Side-chain choices in an antibody against a bacterial cytoplasmic protein

Our target is a bacterial cytoplasmic protein with this sequence: MSQHWFEVKSNEGIVEVMLGWDTPLQWYHMCIDFSIHSSEDPLYTNLAEPDPYSVTLEYLQSVLERFEITDIEIKPGTTGLYEELLKDKQLNR

We start from this antibody Fv, numbered sequentially along each chain: VH: EVQLVQSGAEVKKPGASVKVSCKASGYTYTFNLLHWVRQAPGQGLEWIGYIAFGKDITTYARKFQGRVTMTADTSTSTVYMELSSLRSEDTAVYYCARLEMGIGKIKLYWGQGTLVTVSS VL: DVQVTQSPSSLSASVGDRVTITCRSSQSYDKYNFRSSLSWYLHKPGKAPQLLIYEVSNRASGVPDRFSGSGSGTDFTLTISSLQPEDFATYYCQQFDDYIVTFGQGTKVEIK

Backbone model:
């Protein structure tokens, strides 16, 4: 499975963000917390979504916007992250 | 709090099948991933596989491929594990276990166990 | 498939002894993969397995401080600093990686 890691400013302070393709469960996964490595109850996890299978890259972008995270963009033709995440799914990595 | 309640003990003959249930309650999330683990008398813990509750995603340990089927009934929050072509070696206590969210990254919360006895 | 091997398979010890159990995995633990964990369980007949240690070295709630875990990569250790009568049980290391659970074969600790 893929995991892309970032340390960025948010409306909660400096946070870590991990996102990628969850290969065993066949969905995009994302986690946001002050320290994901030691987190017991993250600020955001896709596992808490009512329907994790309905989550799109566009929805994950809206979550980043909810946290006022501007240093990560999941948009076509911007940073390339959108295209990498599509490729992660296509290659099941 | 999450509770996992399993069906009662079963006695089966060799060649039969057994279907053990595990009902989950106390959830606020729709996603659920339940594992099945067994322990035969005098043996260690043995992972059987998992089912992602609410979807048809299953993964079985190689030893059980072809003999085990896991299903879910979302209307009753119940997961089933069916083991076919039973042999005396399948006599064990069968546990369901759930990945607990919000307490560290990975912790399994265990059901009470179901004794399955396979004898002639 | 991931293989997890414990040593020893069994041991006998007296109350107050220091006990060390080792675990070796064919797949390295990556602490930066948040879908990965190396845990230790205590199991007594007729009871569900009890979590002792998670993520290599963290004691679970209510676990006495005589239990400690350490290790990295593929090699891990559970230590009981002063064995108590209630510590008679079988101990399992368990690797969780991307939703796959692998148990070691267990270590039976018998009190003399």
């Amino acid at each position: 499975m893929s995991q892309h890691w970032f340390e960025v400013k948010s409306n909660e302070g400096i946070v870590e963000v991990m996102l990628g393709w969850d290969t065993p469960l066949q969905w995009y996964h994302m986690c946001i917390d002050f320290s994901i490595h030691s987190s017991e109850d993250p600020l955001y996890t896709n596992l808490a979504e009512p329907d994790p299978y309905s989550v799109t890259l566009e929805y994950l972008q809206s979550v980043l916007e909810r946290f006022e995270i501007t240093d990560i963009e999941i948009k076509p033709g911007t940073t390339g992250l959108y295209e990498e995440l599509l490729k992660d799914k296509q290659l099941n990595r | 709090e999450v509770q996992l309640v399993q069906s009662g003990a079963e006695v089966k003959k060799p060649g039969a099948s057994v279907k053990v249930s595990c009902k989950a309650s106390g959830y606020t999330y729709t996603f659920n991933l339940l594992h099945w683990v067994r322990q035969a008398p005098g043996q260690g813990l043995e992972w059987i596989g998992y089912i992602a509750f609410g979807k048809d995603i299953t993964t079985y340990a190689r030893k059980f491929q072809g003999r085990v089927t896991m299903t879910a009934d979302t209307s009753t929050s119940t997961v089933y594990m069916e083991l076919s072509s039973l042999r005396s070696e399948d006599t064990a206590v069968y546990y369901c276990a759930r990945l607990e969210m919000g307490i560290g990254k990975i912790k399994l919360y265990w059901g009470q166990g179901t004794l399955v006895t396979v004898s002639s | 498939d991931v293989q997890v091997t414990q040593s020893p398979s069994s041991l006998s010890a007296s109350v107050g002894d220091r006990v060390t159990i080792t675990c070796r995995s064919s797949q390295s633990y990556d602490k930066y993969n948040f879908r990965s964990s190396l845990s230790w369980y205590l199991h007594k007949p007729g009871k569900a397995p009890q979590l002792l240690i998670y993520e290599v070295s963290n004691r679970a709630s209510g676990v006495p401080d005589r239990f400690s875990g350490s290790g990295s990569g593929t090699d891990f250790t559970l230590t009981i600093s002063s064995l108590q009568p209630e510590d008679f049980a079988t101990y399992y290391c368990q690797q969780f990686d991307d939703y796959i659970v692998t148990f070691g074969q267990g270590t039976k600790v018998e009190i003399k």

All the structures and binding effects we discuss are predicted by computation, not measured in the laboratory.

Our first variant combines heavy K105F with light Y99F. Heavy Lys105 rests against target His37, while light Tyr99 hydrogen-bonds to target Asp22 and lies against Asp22, Pro24 and Leu25. Predicted binding is greatly reduced. The model finds no reliable bound arrangement, so we have no new contacts to inspect, and either mutation could be responsible.

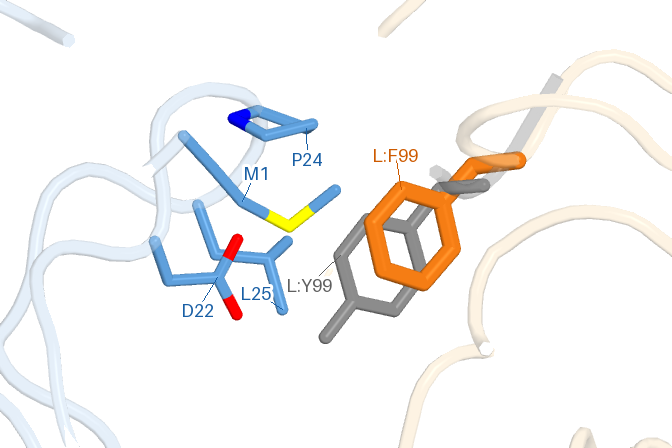
Light Y99F near target Asp22, Pro24 and Leu25, with the old side chain gray, the new one orange and target residues blue. Throughout, dashed lines are the polar contacts of just the one model drawn; a bond that most other predictions lack is treated as absent in the text.

Back at the starting design, we pair light Y99F with light R35I, replacing an arginine that touches target Met1. This, too, is expected to reduce affinity sharply, and the complex is again uncertain. Both variants so far remove the tyrosine hydroxyl that bonds to target Asp22.

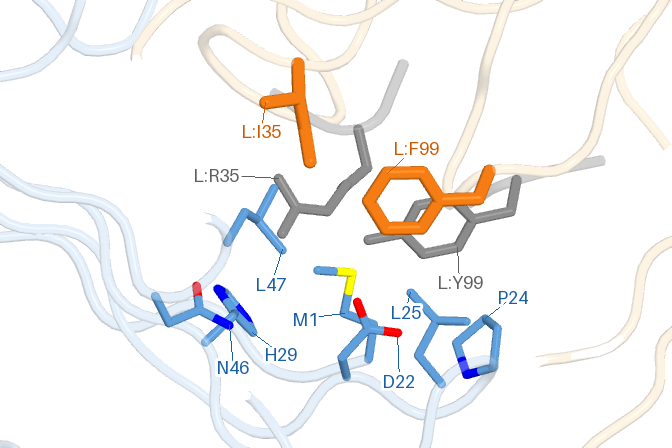
Light Y99F and R35I, with target residues including Met1, Asp22 and His29.

Next, light Y99F comes with light K31I, at a lysine that only grazes target His37. Predicted binding falls steeply, with no dependable placement of the antibody. Since the lysine makes so little contact, suspicion shifts toward the missing hydroxyl.

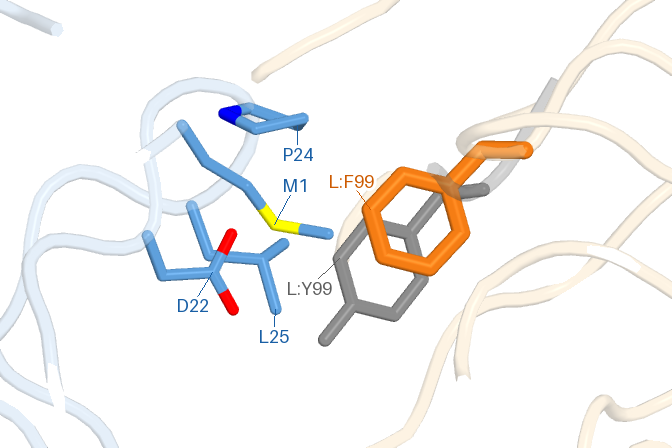
Light Y99F beside target Met1, Asp22, Pro24 and Leu25.

Now consider heavy M101F with light Y32N. The methionine sits against target Leu47, and the tyrosine brushes target Gln3 and Trp5. Predicted binding is essentially unchanged, so we keep the starting design. Heavy Phe101 still meets target Leu47, and light Asn32 bonds to target Trp5 through its backbone. Apparently one hydrophobic side chain can stand in for another at heavy 101.

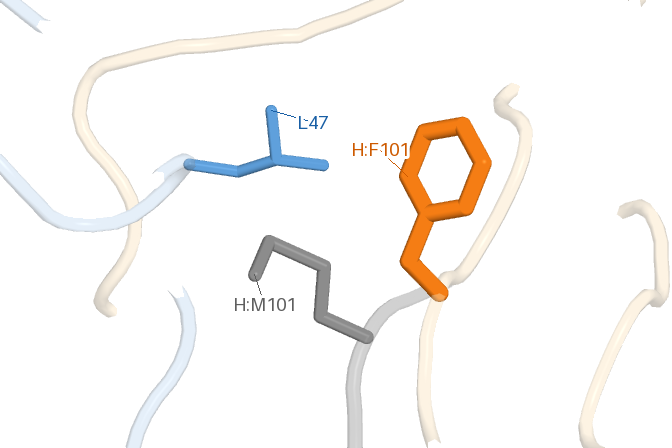
Heavy M101F at target Leu47, with the old binder overlaid on the new pose.

What about light Y32L, at that same peripheral tyrosine, together with light Y99F at the target Asp22 contact? Predicted binding is much reduced, and no convincing complex emerges. Y99F is never tested alone, but the same result with four different partners suggests that the hydrogen bond matters.

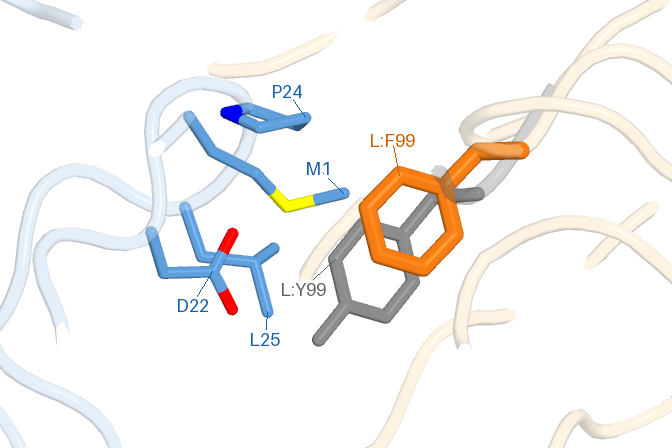
Light Y99F among target Met1, Asp22, Pro24 and Leu25.

We turn to the second heavy-chain binding loop with Y50L and A52S. Heavy Tyr50 lightly touches target Pro24 and Leu25, and heavy Ala52 just reaches target Leu25 and Tyr53. The pair is expected to reduce affinity severely, and the bound geometry is unresolved. Such faint contacts do not explain the loss; perhaps these residues support the loop's shape.

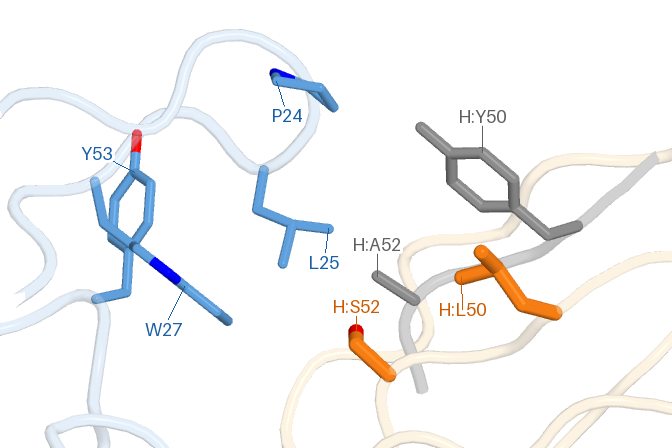
Heavy A52S and Y50L near target Pro24, Leu25, Trp27 and Tyr53.

The next variant carries heavy E100Y and light D98G. Heavy Glu100 has no consistent target partner, while light Asp98 lies against target Met1. Predicted binding is improved, making this the best design so far. Heavy Tyr100 leans on target Glu40 and hydrogen-bonds to its backbone, while light Gly98 loses touch with the target. Elsewhere, heavy Phe31 gains a backbone bond with target Leu47. Replacing a negative charge near the target's acidic Glu40 and Asp41 plausibly helps, though we cannot separate the two mutations.

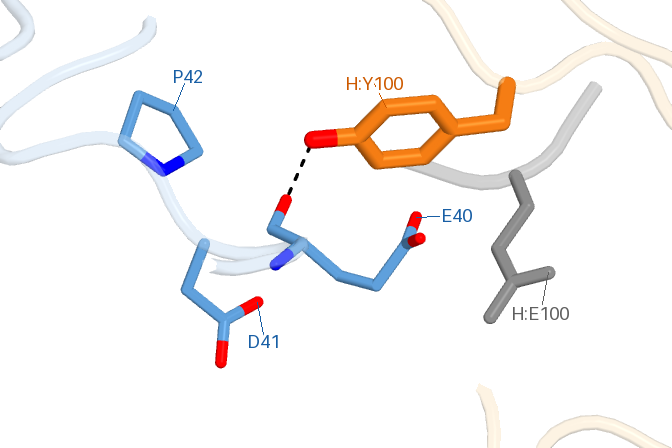
Heavy E100Y by target Glu40, Asp41 and Pro42, with the old binder overlaid on the new pose.

On that design we make light R35Y and light G98D, which restores the aspartate. Here light Arg35 touches target Met1 and forms a salt bridge with Asp22; the glycine has no steady contact. This pair is expected to enhance affinity, and we carry both forward. Light Tyr35 fits against target Met1, Gln3, Asp22 and His29, hydrogen-bonding to the histidine, and light Asp98 regains target Met1. Broader packing may more than repay the lost salt bridge.

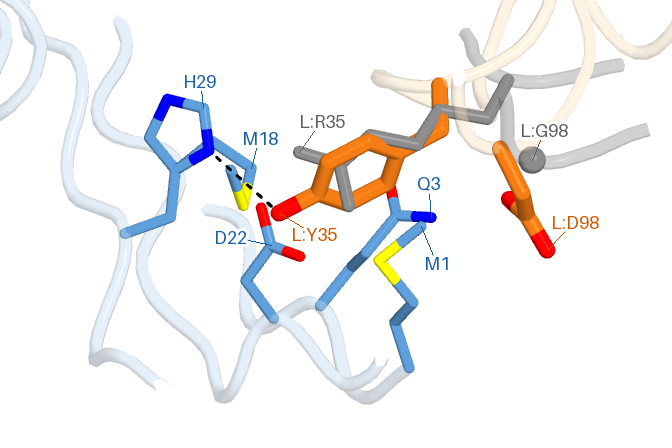
Light R35Y and G98D with target Met1, Gln3, Asp22 and His29.

Now we try heavy L33N and heavy G102W. The leucine contacts target Leu25, and the glycine skims target Cys31. Predicted binding is strongly reduced. Heavy Trp102 reaches target Pro42 and Thr45, but heavy Asn33 hardly meets target Leu25, and other heavy-chain contacts with target Pro52 and Tyr53 are lost. A polar residue may suit the leucine patch poorly, or the bulky tryptophan may displace neighboring loops.

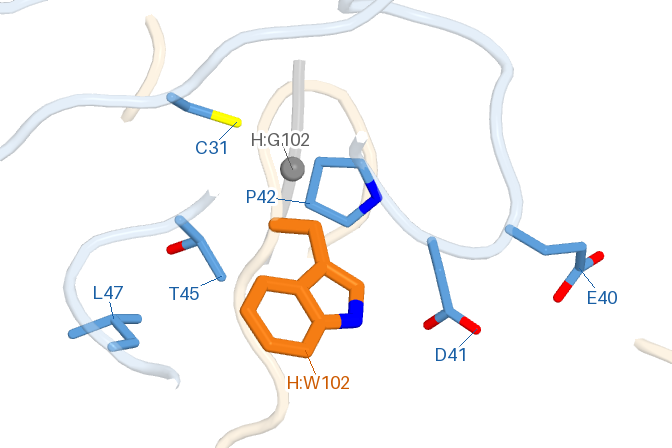
Heavy G102W, with target residues including Cys31, Pro42 and Thr45.

Light Y32F and light Y54R alter two tyrosines in glancing contact, the first with target Gln3 and Trp5, the second, in the framework, with target Ser38. Predicted binding stays about the same, and neither is kept. The phenylalanine brushes the same residues and the arginine grazes target His37, suggesting some freedom at these edges.

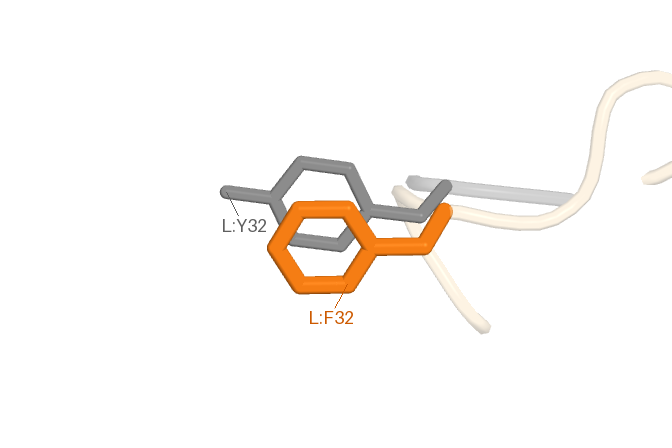
Light Y32F, with no target residue close enough to be drawn.

Next come heavy K107N and light N33Q. The lysine scarcely reaches target Ser39, and the asparagine hydrogen-bonds to target Gln3. We see a large reduction in predicted binding. Light Gln33 keeps that bond, but heavy Asn107 has no stable contact, and heavy Tyr100 loses its bonds to the backbone of target Glu40 and Asp41. The damage may be indirect, through a shift in the third heavy-chain loop.

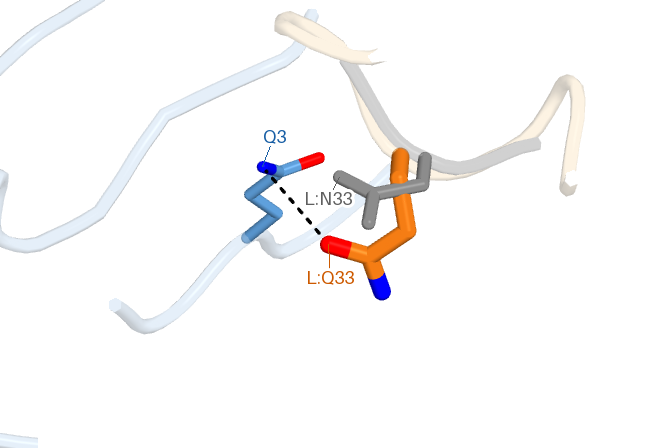
Light N33Q next to target Gln3.

Light Y35V and light Y99M replace the tyrosines that hydrogen-bond to target His29 and Asp22, respectively. Predicted binding drops far below that of the best design so far, and the model cannot place the antibody reliably. Hydrophobic character alone seems insufficient when both rings and both hydroxyls are gone.

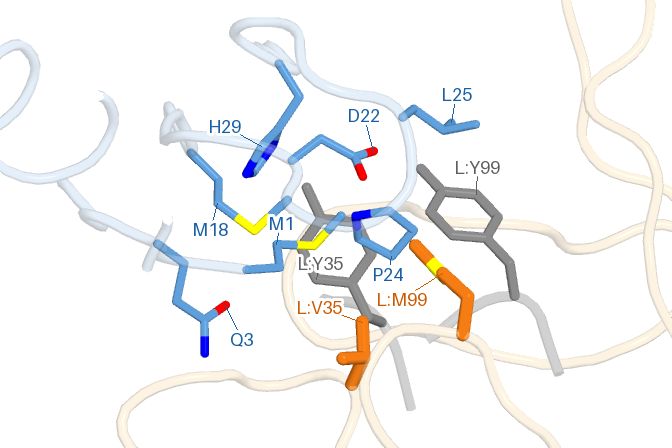
Light Y99M and Y35V, with target residues including Asp22, Leu25 and His29.

Suppose we put a positive charge opposite target Asp22 with light Y99K, and add heavy F53M, where the phenylalanine just touches target Tyr53. This variant is expected to reduce affinity greatly. Light Lys99 does form a salt bridge with target Asp22 and still meets Leu25, but no longer covers Pro24; heavy Met53 makes no lasting contact. Charge pairing may be a poor substitute for the ring's packing, although the heavy mutation could contribute.

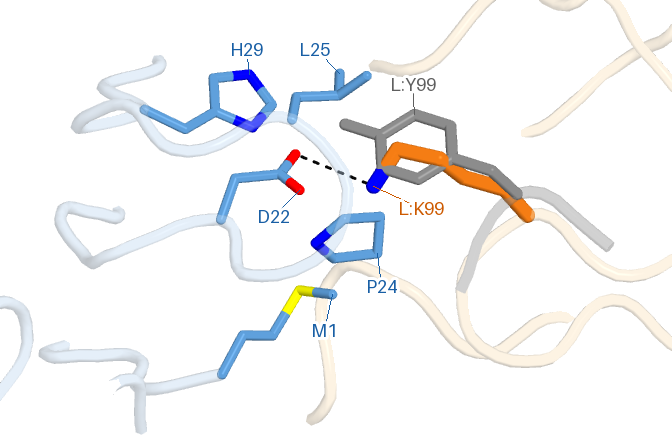
Light Y99K near target Asp22, Pro24 and Leu25.

Now take heavy G104R with light F34Y. The glycine grazes target His37. The phenylalanine lies across target Trp5, Met18, His29 and Cys31, with its backbone bonded to target Gln3. Predicted binding is improved, and this becomes the best design so far. Heavy Arg104 forms a salt bridge with target Glu16, while light Tyr34 preserves the ring's contacts and adds a hydrogen bond to target His29. Either new polar interaction could account for the gain.

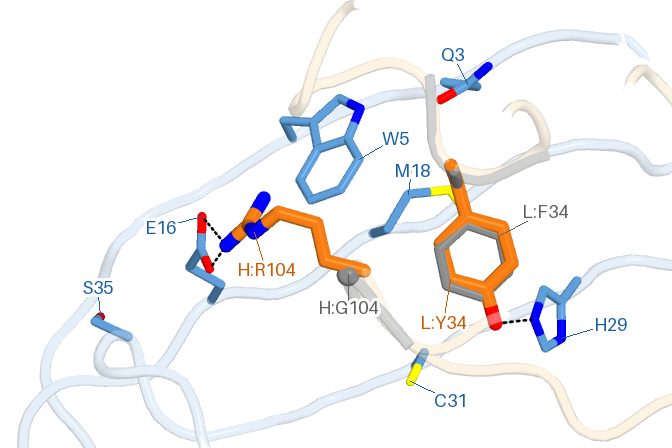
Light F34Y and heavy G104R, with target residues including Trp5, Glu16, Met18 and His29.

From there, light Y34L replaces that tyrosine, and light Y35R replaces its neighbor, which now touches target Met1, Gln3, Met18 and Asp22. The expected result is a steep reduction in affinity. Light Leu34 loses target His29 and Cys31, and light Arg35 retains only target Met1 and Gln3. This stretch of the target's strands seems to prefer broad aromatic side chains.

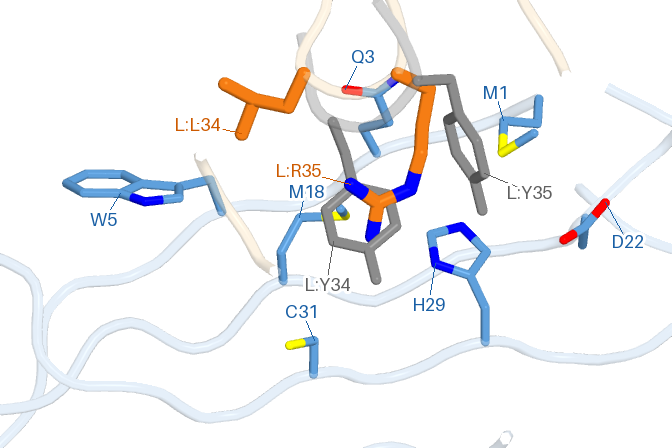
Light Y34L and Y35R, with target residues including Met18, Asp22, His29 and Cys31.

Another variant pairs heavy K55R, at a lysine resting on target Tyr53, with light Y34F, removing the hydroxyl that bonds to target His29. Predicted binding is about unchanged, and we adopt neither. Heavy Arg55 and light Phe34 keep their predecessors' packing, and light Tyr35 picks up bonds to target Asp22 and His29. The hydroxyl at light 34 looks dispensable, which hints that heavy Arg104 mattered more in the earlier gain.

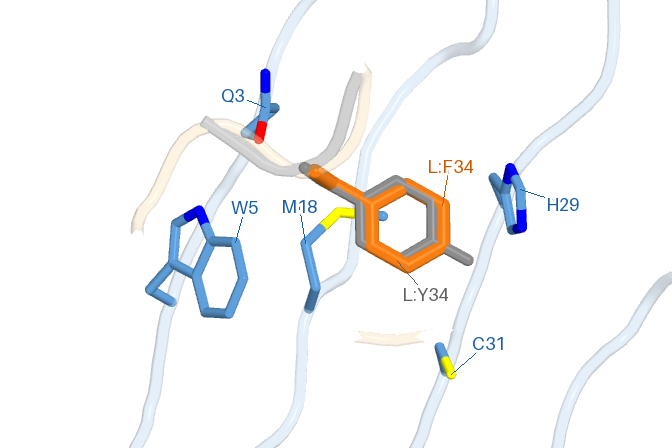
Light Y34F against target Gln3, Trp5, Met18, His29 and Cys31.

With heavy F31L and light Y99A, we shrink two aromatic residues. The phenylalanine contacts target Leu25, Trp27 and Leu47; the tyrosine contacts target Met1, Pro24 and Leu25 and bonds to Asp22. Predicted binding is sharply reduced, leaving no trustworthy structure. That fits the other replacements of light Tyr99, so we cannot judge the leucine's own effect.

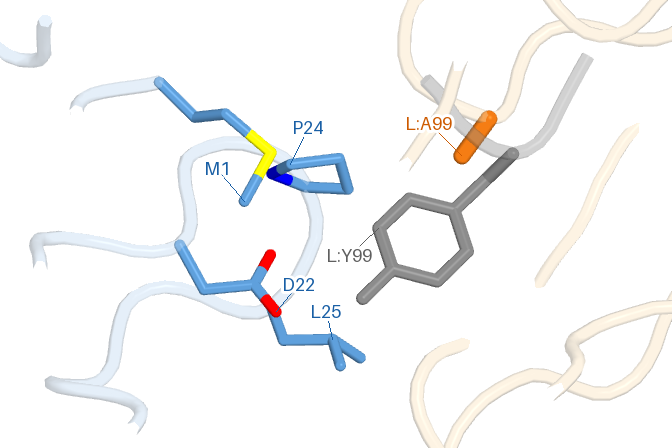
Light Y99A beside target Met1, Asp22, Pro24 and Leu25.

Heavy R104N and light Y35H change the arginine paired with target Glu16 and the tyrosine lying on target Met1, Gln3, Met18 and Asp22. Together they are expected to reduce affinity by a wide margin. Heavy Asn104 finds no steady partner. Light His35 hydrogen-bonds to target Gln3 and His29 but gives up Met18 and Asp22. The new bonds apparently cannot offset the lost salt bridge and packing.

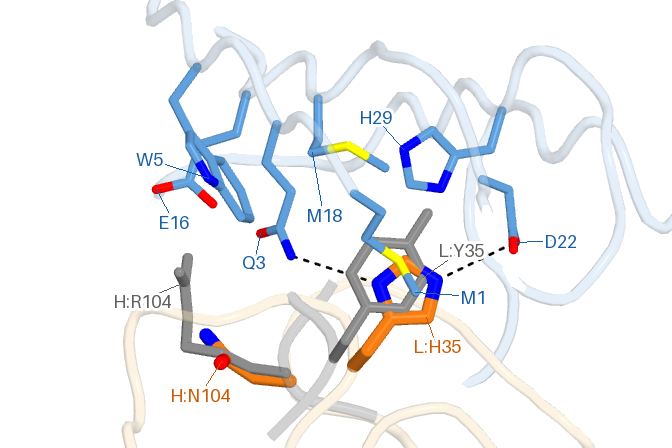
Light Y35H and heavy R104N, with target residues including Gln3, Glu16 and His29.

The best design overall therefore carries heavy E100Y and G104R with light F34Y and R35Y, and its predicted binding is greatly improved over the start. Here is its sequence: VH: EVQLVQSGAEVKKPGASVKVSCKASGYTYTFNLLHWVRQAPGQGLEWIGYIAFGKDITTYARKFQGRVTMTADTSTSTVYMELSSLRSEDTAVYYCARLYMGIRKIKLYWGQGTLVTVSS VL: DVQVTQSPSSLSASVGDRVTITCRSSQSYDKYNYYSSLSWYLHKPGKAPQLLIYEVSNRASGVPDRFSGSGSGTDFTLTISSLQPEDFATYYCQQFDDYIVTFGQGTKVEIK

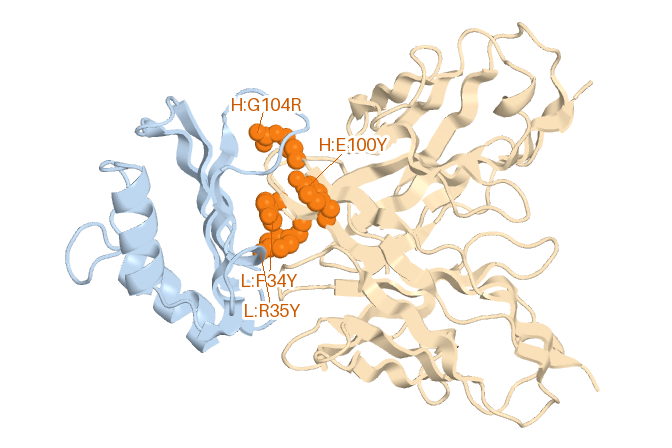
The final complex, with the target pale blue, the binder pale orange and side chains that differ from the start as orange spheres.

So what does this target want? The predictions favor an aromatic core on the light chain. The strongest case is for tyrosine at light 99, covering target Pro24 and Leu25 while bonding to Asp22. Beside it, they favor tyrosine at light 35, and tyrosine or phenylalanine at light 34 over target Trp5, Met18, His29 and Cys31.

On the heavy chain, they favor partners for the target's acidic residues: tyrosine at 100 near Glu40 and Asp41, arginine at 104 for Glu16, and lysine at 105, which pairs with Asp33 in the final model. Hydrophobic side chains at heavy 31, 33 and 101 cover the patch around target Leu25 and Leu47.

Because the mutations come in pairs, these individual preferences remain inferences. Still, the predictions argue against replacing light Tyr99, stripping the rings from light 34 and 35, or combining a polar heavy 33 with a bulky heavy 102. They also caution us against assuming that residues with little target contact, such as heavy Tyr50, Ala52 and Lys107, are free to change.